# Editing a nanobody against an FMN-binding domain-containing protein

The target is an FMN-binding domain-containing protein from the FCB group: MTLALAVLLLTAQNPAAPPAKLVASIARLFGPGTRVDTLRVDTASVLRVSRADSLLGFAAVGNVLGKDQPITFLVAIDPADRLKDVDILVYREPYGGEVAYEPWRRQFRGKSAGDSLRVGKEIRSISGATISVHAVTRGVRRMLSDLTAWHQSGAIR

The starting nanobody, numbered sequentially along its chain, is: EVQLVESGGGLVQTGGSLRLSCTASGSTFGFLDLGWYRQVPGTQYELVAGIDLLGNTNYEDSVKGRFTISRDNAKNTLYLQMNSLKPEDTGMYYCAGTFGFRSPPSWGQGTQVTVSS

The predicted pose of the binder on its target:
């Protein structure tokens, strides 16, 4: 028992392991048993998510300035270039964290680069979180546009 | 913005070793793609070694087998172990970090590595 616990602790201590929040987000959005590979395009890194060599989609980590602190988030698209979800990975301010809540984030689900994706049109704001809502929405729109263009051109596949 | 501080540079003889460190502030370190760059005076910056947020590494051909990049996300620290140093490895070494999506890199101020013959 004690040896098994010590072995598990040693094998779980990978200092280069990806952040737990990233791993959890990928598993939630794409399901368990996925392989994640990094694709490099221009100056960007894109995560290719697959299972048994079948493409499940792409994801990318973005960072935008909220009011005073950065918001770190994940954008995920399916193979048809539609948003699967947006996930907030790190939020650092005392207010505006409601952008992490599923009822607000689900407004992005199924959207494509052809949609406006603007606050006050397709994306409703949150009272007391307006700056963060605009920042995340703009970041998502830009990332979706680029991911879609790269996928359609064959730069990522 | 992430702030990066390099250390561990110095003067070393040919065949020697140095370990560079780059420590980051804040909670975003684990989400960054990281790299070590170097500049010989009068030249452009060149990527020496990179490590992405999944832990995959890549190296410039001239350092493969001699340099090892690693990261410790719990300590917000990036490392470069440099073995079998040569005079042509002399230069200012910078760590840089970027998010995967078109973010401008954050750069440290650099640490000097000088390899004497």
């Amino acid at each position: 028992m004690t040896l098994a616990l010590a072995v598990l602790l040693l094998t779980a201590q990978n200092p280069a392991a990806p952040p737990a929040k990233l791993v959890a987000s990928i598993a939630r959005l794409f399901g368990p048993g996925t392989r994640v590979d990094t694709l490099r395009v221009d100056t960007a890194s894109v995560l290719r998510v697959s299972r048994a060599d079948s493409l499940l989609g792409f994801a990318a980590v973005g960072n935008v300035l909220g009011k005073d602190q950065p918001i770190t988030f994940l954008v995920a698209i399916d193979p048809a270039d539609r948003l699967k979800d947006v996930d907030i990975l790190v939020y650092r301010e005392p207010y505006g964290g409601e952008v992490a809540y599923e009822p607000w984030r689900r407004q992005f689900r199924g959207k494509s680069a052809g949609d406006s994706l603007r606050v006050g049109k397709e994306i409703r704001s949150i009272s007391g979180a307006t700056i963060s809502v605009h920042a995340v929405t703009r970041g998502v729109r830009r990332m979706l546009s680029d991911l879609t263009a790269w996928h359609q051109s064959g730069a990522i596949r | 913005e992430v702030q990066l501080v390099e250390s561990g540079g110095g003067l070393v003889q040919t065949g020697g070793s140095l370990r560079l460190s780059c420590t980051a502030s804040g909670s975003t370190f684990g989400f960054l793609d990281l790299g070590w760059y170097r500049q010989v005076p009068g030249t452009q910056y060149e990527l020496v070694a990179g490590i992405d947020l999944l832990g995959n590494t890549n190296y410039e051909d001239s350092v493969k087998g001699r340099f090892t990049i690693s990261r410790d996300n719990a300590k917000n620290t990036l490392y470069l172990q440099m073995n079998s140093l040569k005079p042509e490895d002399t230069g200012m070494y910078y760590c840089a970090g970027t998010f995967g999506f078109r973010s401008p890199p954050s750069w440290g101020q650099g640490t000097q590595v000088t390899v004497s013959s």

All structures and binding outcomes here are computational estimates, and none has been measured.

1. What do F31I and G100Y do to the starting binder? They are predicted to impair binding severely. Binder F31 originally rests against target P19, T72, L89 and V90, while G100 forms a backbone hydrogen bond with target S45. The variant has no reliable pose, so a lost aromatic ring and crowding by tyrosine are both possible causes. Edits carry forward only when they improve on the best design so far, so these are dropped.

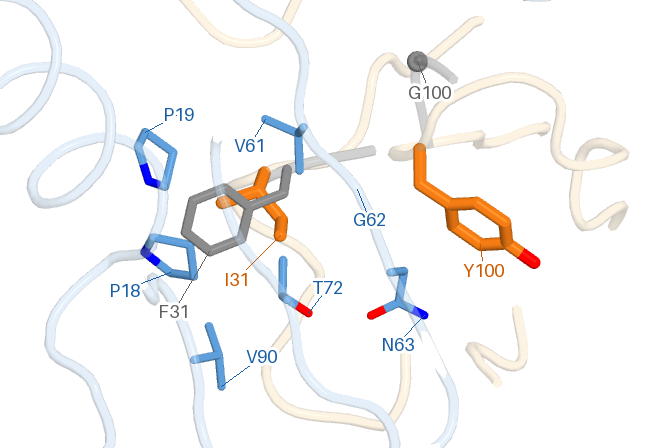
F31I and G100Y near target P19, V61, T72 and V90, with old side chains gray, new ones orange and target residues blue. Each close-up shows one of several predicted models, with close polar atoms joined by dashes; the text follows the consensus of the predictions, so the two can differ.

2. How do T28I and D33L fare? The modelled interface deteriorates. Binder T28 only grazes the target, and isoleucine finds no steady contact. D33 has a salt bridge to target R40 and a hydrogen bond to S45, neither of which leucine can supply. The pose shifts, and contacts with target P15 and P18 are lost, suggesting that the aspartate helps position the binder.

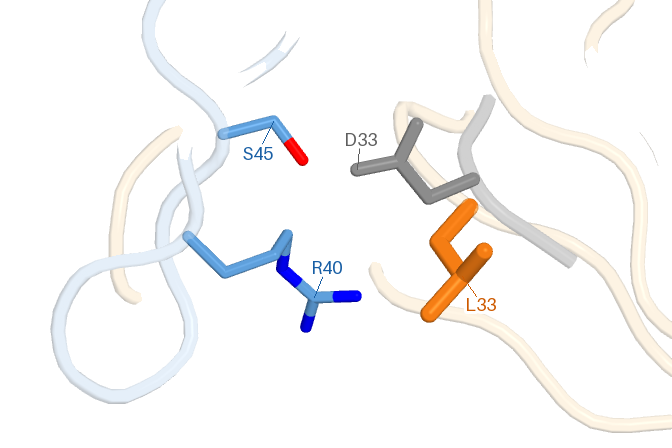
D33L beside target R40 and S45.

3. Suppose the binder takes F31K and L54M? Predicted binding suffers greatly, and no dependable pose emerges. Lysine would bring a charge to the largely nonpolar patch that F31 covers. Methionine keeps the hydrophobic character of L54, which lies against target P18, V36, D37 and L47, so the lysine is the likelier cause.

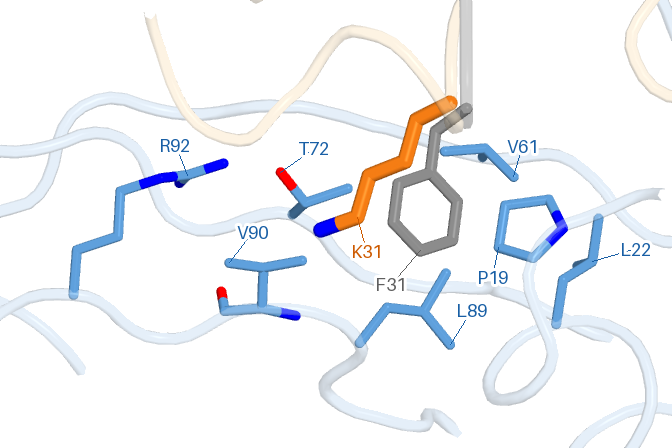
F31K, laid onto the earlier pose, near target P19, T72, L89 and V90.

4. What about L53T with L54I? The modelled interface deteriorates sharply, leaving the pose uncertain. Binder L53 originally meets target L22, and threonine is shorter and more polar. Both replacements also branch close to the backbone, which may fit this stretch of CDR2 poorly.

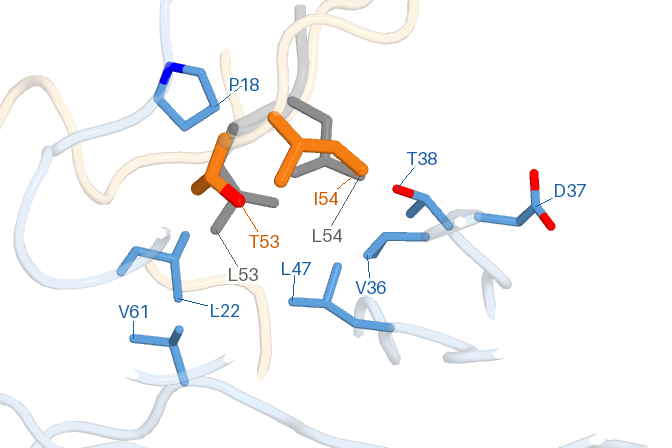
L53T and L54I near target P18, L22, V36 and L47.

5. Where do L54R and N56S lead? They are predicted to impair binding greatly, with no trustworthy pose. Binder N56 merely brushes target T38, so it has little contact to lose. Arginine at 54 would put a charge among target P18, V36 and L47, a plausible mismatch despite the nearby D37.

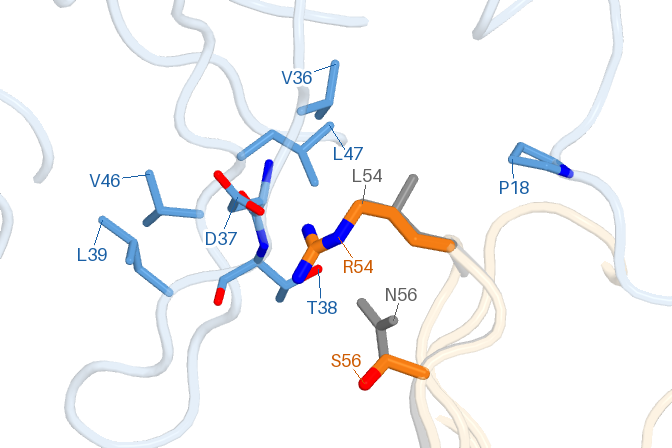
L54R and N56S, laid onto the earlier pose, near target V36, D37, T38 and L47.

6. What follows from S27T and D52G? Predicted binding weakens. Threonine at binder position 27 only skims target R92, much as serine does. Glycine at 52 gives up the aspartate's packing and hydrogen bond with target T38, and binder G100 loses its bond to target S45. Removing the side chain at 52 probably leaves that surface uncovered.

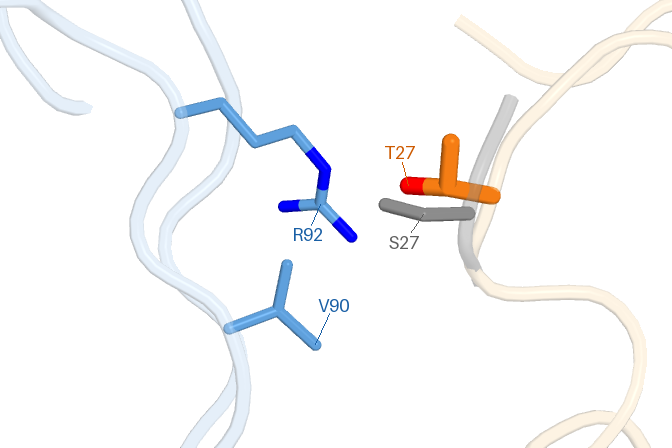
S27T beside target V90 and R92.

7. And S27N with D52W? The modelled interface improves. Binder N27 forms a hydrogen bond with target R92, which serine hardly reaches. W52 lies against both target T38 and R40, its broad ring being well suited to an arginine side chain. The aspartate's hydrogen bond to T38 is gone, but binder N56 now makes one. Both edits are kept and share the credit in the new best design so far.

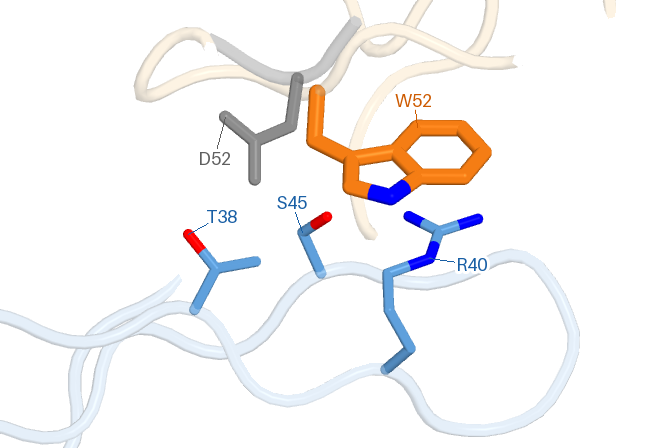
D52W near target T38, R40 and S45.

8. How does that design respond to W52Y and G100S? The pair is predicted to impair binding. Binder Y52 retains contact with target R40 but loses T38. Serine at 100 hydrogen-bonds to the backbone of target S45 and V61, which glycine only brushes in the best design so far. Those bonds may not make up for the smaller ring, or serine may carry a cost of its own.

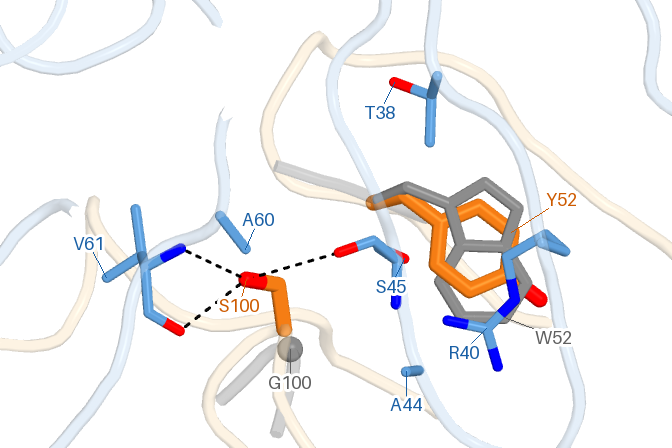
W52Y and G100S near target T38, R40, S45 and V61.

9. What comes of L54M and F101V? They are predicted to improve binding. Binder M54 keeps target P18 and L47 but lets go of V36. Like phenylalanine, V101 meets target A60, M143 and W150; it gives up D146 and adds A44 and a backbone hydrogen bond with V61. Binder D33 also settles against target A44 and S45, and T98 bonds to target T43. The smaller valine may let CDR3 sit closer, though the two effects cannot be separated. This variant becomes the best design so far.

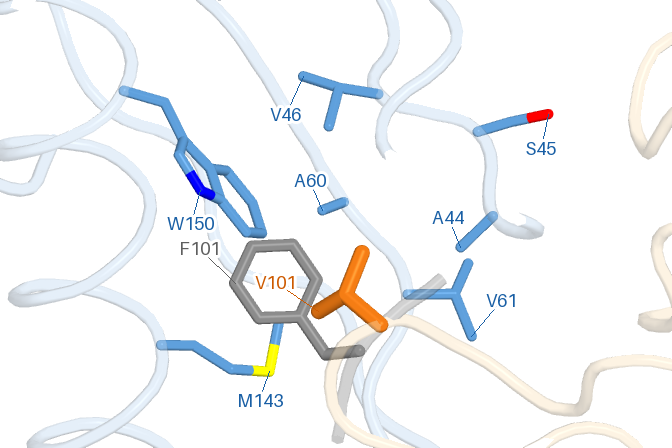
F101V near target A44, A60, V61, M143 and W150.

10. What happens with W52D and F99A? The modelled interface deteriorates. Aspartate at binder position 52 still meets target T38 but no longer covers R40. Alanine at 99 preserves the backbone hydrogen bond to target N63 while losing the ring's packing against N63 and P70. Both edits remove aromatic surface, which probably explains the decline.

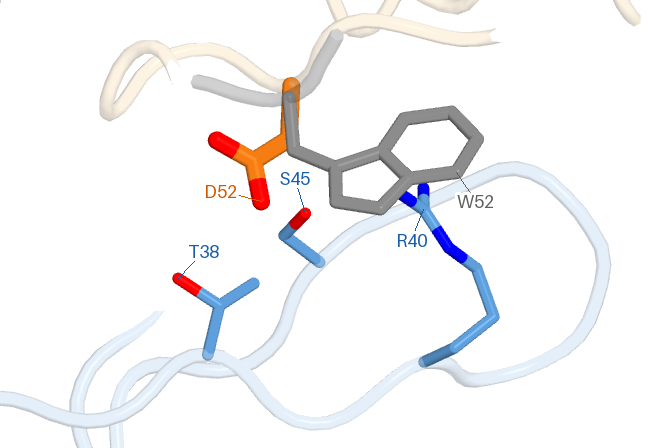
W52D near target T38, R40 and S45.

11. How about D33N together with W52D? Predicted binding falls steeply. Binder D33 pairs with target R40, nestles against A44 and S45 and hydrogen-bonds to S45; neutral asparagine barely reaches S45. With tryptophan gone too, R40 loses both partners, and binder N56 and T98 lose their bonds to target T38 and T43. Asparagine is close to aspartate in size, so the charge probably matters.

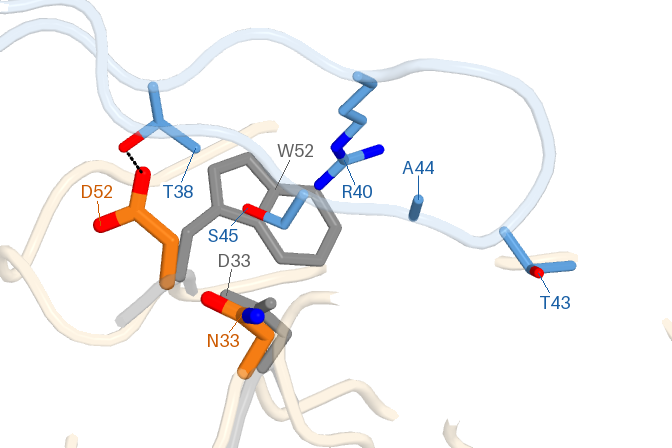
D33N and W52D near target T38, R40, A44 and S45.

12. What is the effect of V101S and R102M? They are expected to impair binding. Of valine's target contacts, binder S101 keeps only W150. M102 touches target M143 but forfeits arginine's salt bridge with D146. Escaping the like charge of target R142 does not appear to repay the lost packing and charge pairing.

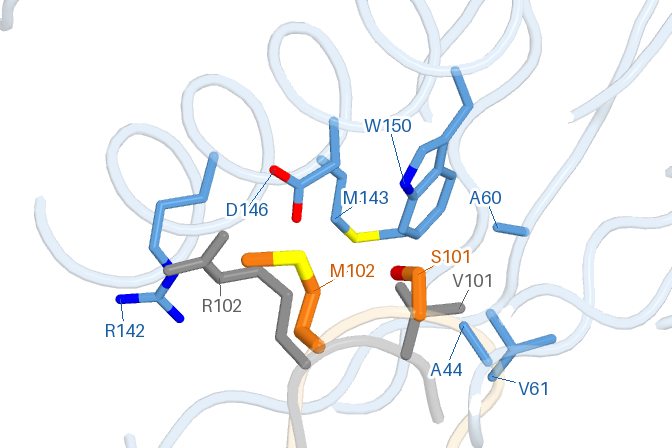
V101S and R102M near target R142, M143, D146 and W150.

13. Suppose the edits are F99K and S103E? The modelled interface deteriorates drastically, and no credible pose remains. Lysine replaces the binder's ring at target N63 and P70 with a flexible, charged chain. Glutamate adds a charge where S103 only grazes target T43. Either could be responsible.

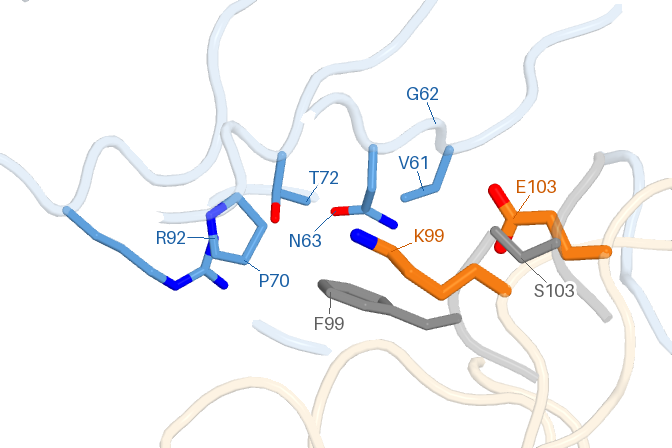
F99K and S103E, laid onto the earlier pose, near target N63, P70 and R92.

14. What do D33H and F99Y bring? A large loss of binding is predicted, again without a reliable pose. Histidine at binder position 33 is bulkier and lacks the negative charge that pairs with target R40. Tyrosine keeps the ring at 99 and adds a hydroxyl, but its own effect cannot be read here.

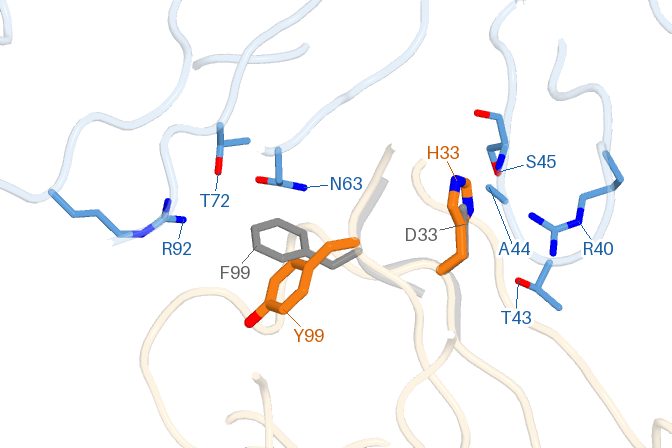
D33H and F99Y, laid onto the earlier pose, near target R40, S45 and N63.

15. How does the binder take I51F and F99D? They are predicted to impair binding heavily, and the pose is unresolved. Binder I51 scarcely meets target A16, so a larger residue might act through the nanobody's own fold. Aspartate at 99 offers little nonpolar surface to target P70.

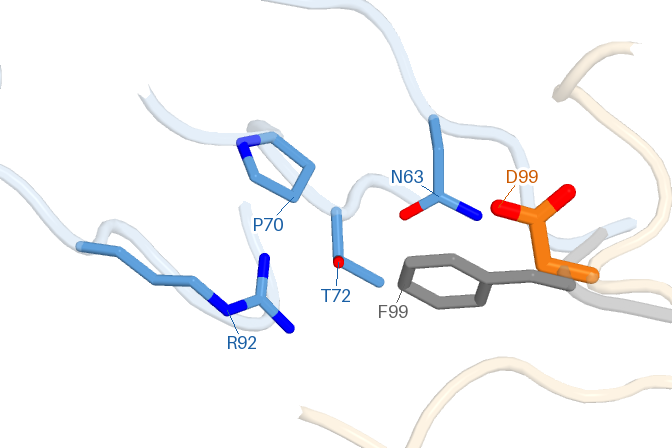
F99D, laid onto the earlier pose, near target N63, P70, T72 and R92.

16. And N56L with F99G? The modelled interface deteriorates markedly. Leucine cannot make binder N56's hydrogen bond to target T38. G99 keeps its backbone bond to target N63 but none of the packing. The pose shifts, breaking binder D33's salt bridge with target R40 and V101's backbone bond with target V61, so the replaced side chains may help hold the binder's orientation.

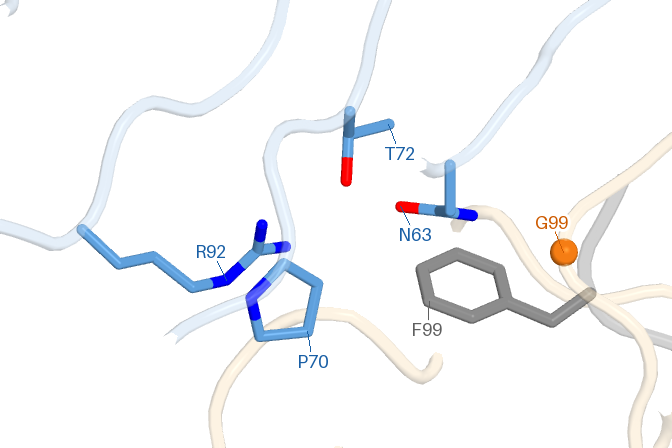
F99G near target N63, P70, T72 and R92.

17. What results from N27T and G30F? Predicted binding declines. Threonine at binder position 27 loses asparagine's hydrogen bond to target R92. F30 leans on target P19, which glycine hardly contacts, but binder D72 parts from target P15. The added ring apparently does not offset these losses.

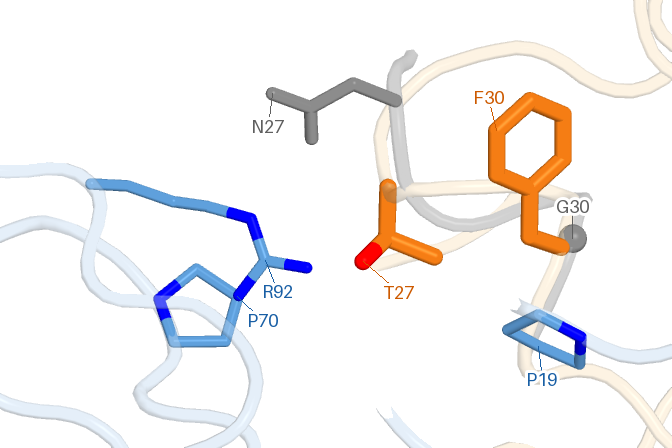
N27T and G30F near target P19 and R92, with the old binder laid onto the new pose.

18. What if W52D and M54L restore two starting residues? The modelled interface deteriorates greatly. Binder D52 hydrogen-bonds to target T38 but leaves R40, while L54 gains target V36 and D37. Binder D33 also loses its packing against target A44 and S45 and its bond to the S45 backbone. Extra contacts at 54 thus need not help, and tryptophan and methionine may support the fit of neighbouring residues.

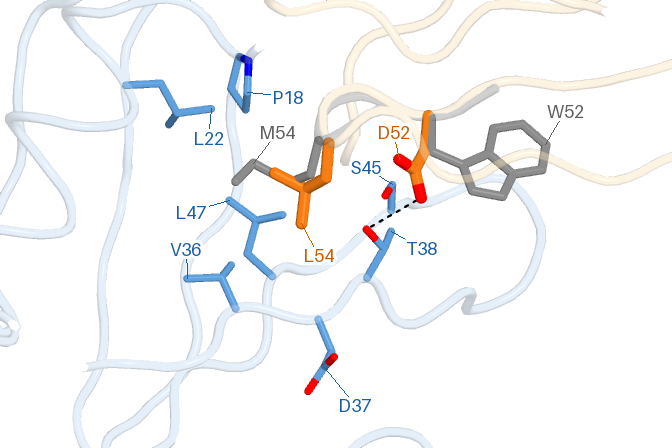
W52D and M54L near target P18, V36, D37, T38 and L47.

The best design overall is variant 9, carrying S27N, D52W, L54M and F101V. It has a confidently modelled interface and is predicted to bind far better than the starting nanobody.

Its sequence is: EVQLVESGGGLVQTGGSLRLSCTASGNTFGFLDLGWYRQVPGTQYELVAGIWLMGNTNYEDSVKGRFTISRDNAKNTLYLQMNSLKPEDTGMYYCAGTFGVRSPPSWGQGTQVTVSS

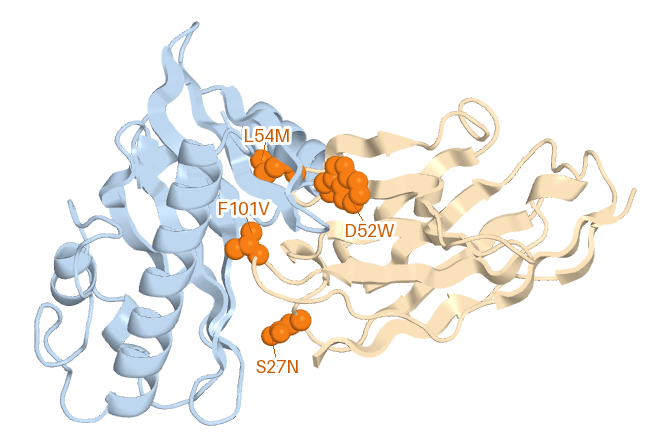
The final complex, with the target pale blue, the binder pale orange and side chains that differ from the start as orange spheres.

What does this target want from a binder? Since every variant pairs two edits, single-position preferences are inferences. The predictions favor an aspartate at binder position 33 for target R40 and S45, beside a tryptophan at 52 spanning target T38 and R40. They favor asparagines at 27 and 56 to hydrogen-bond with target R92 and T38, and arginine at 102 for target D146.

The favored nonpolar binder residues are F31 on target P19, T72, L89 and V90, L53 on target L22, M54 on target P18 and L47, and F99 on target N63 and P70. At 101, a compact valine suits target A44, A60, M143 and W150. Binder T98 meets target T43, and framework residues 71 to 73 hold target P15 to A17.

The predictions argue against removing the charge at 33, shrinking the rings at 31, 52 or 99, placing charges at 31, 54 or 99, and enlarging G100.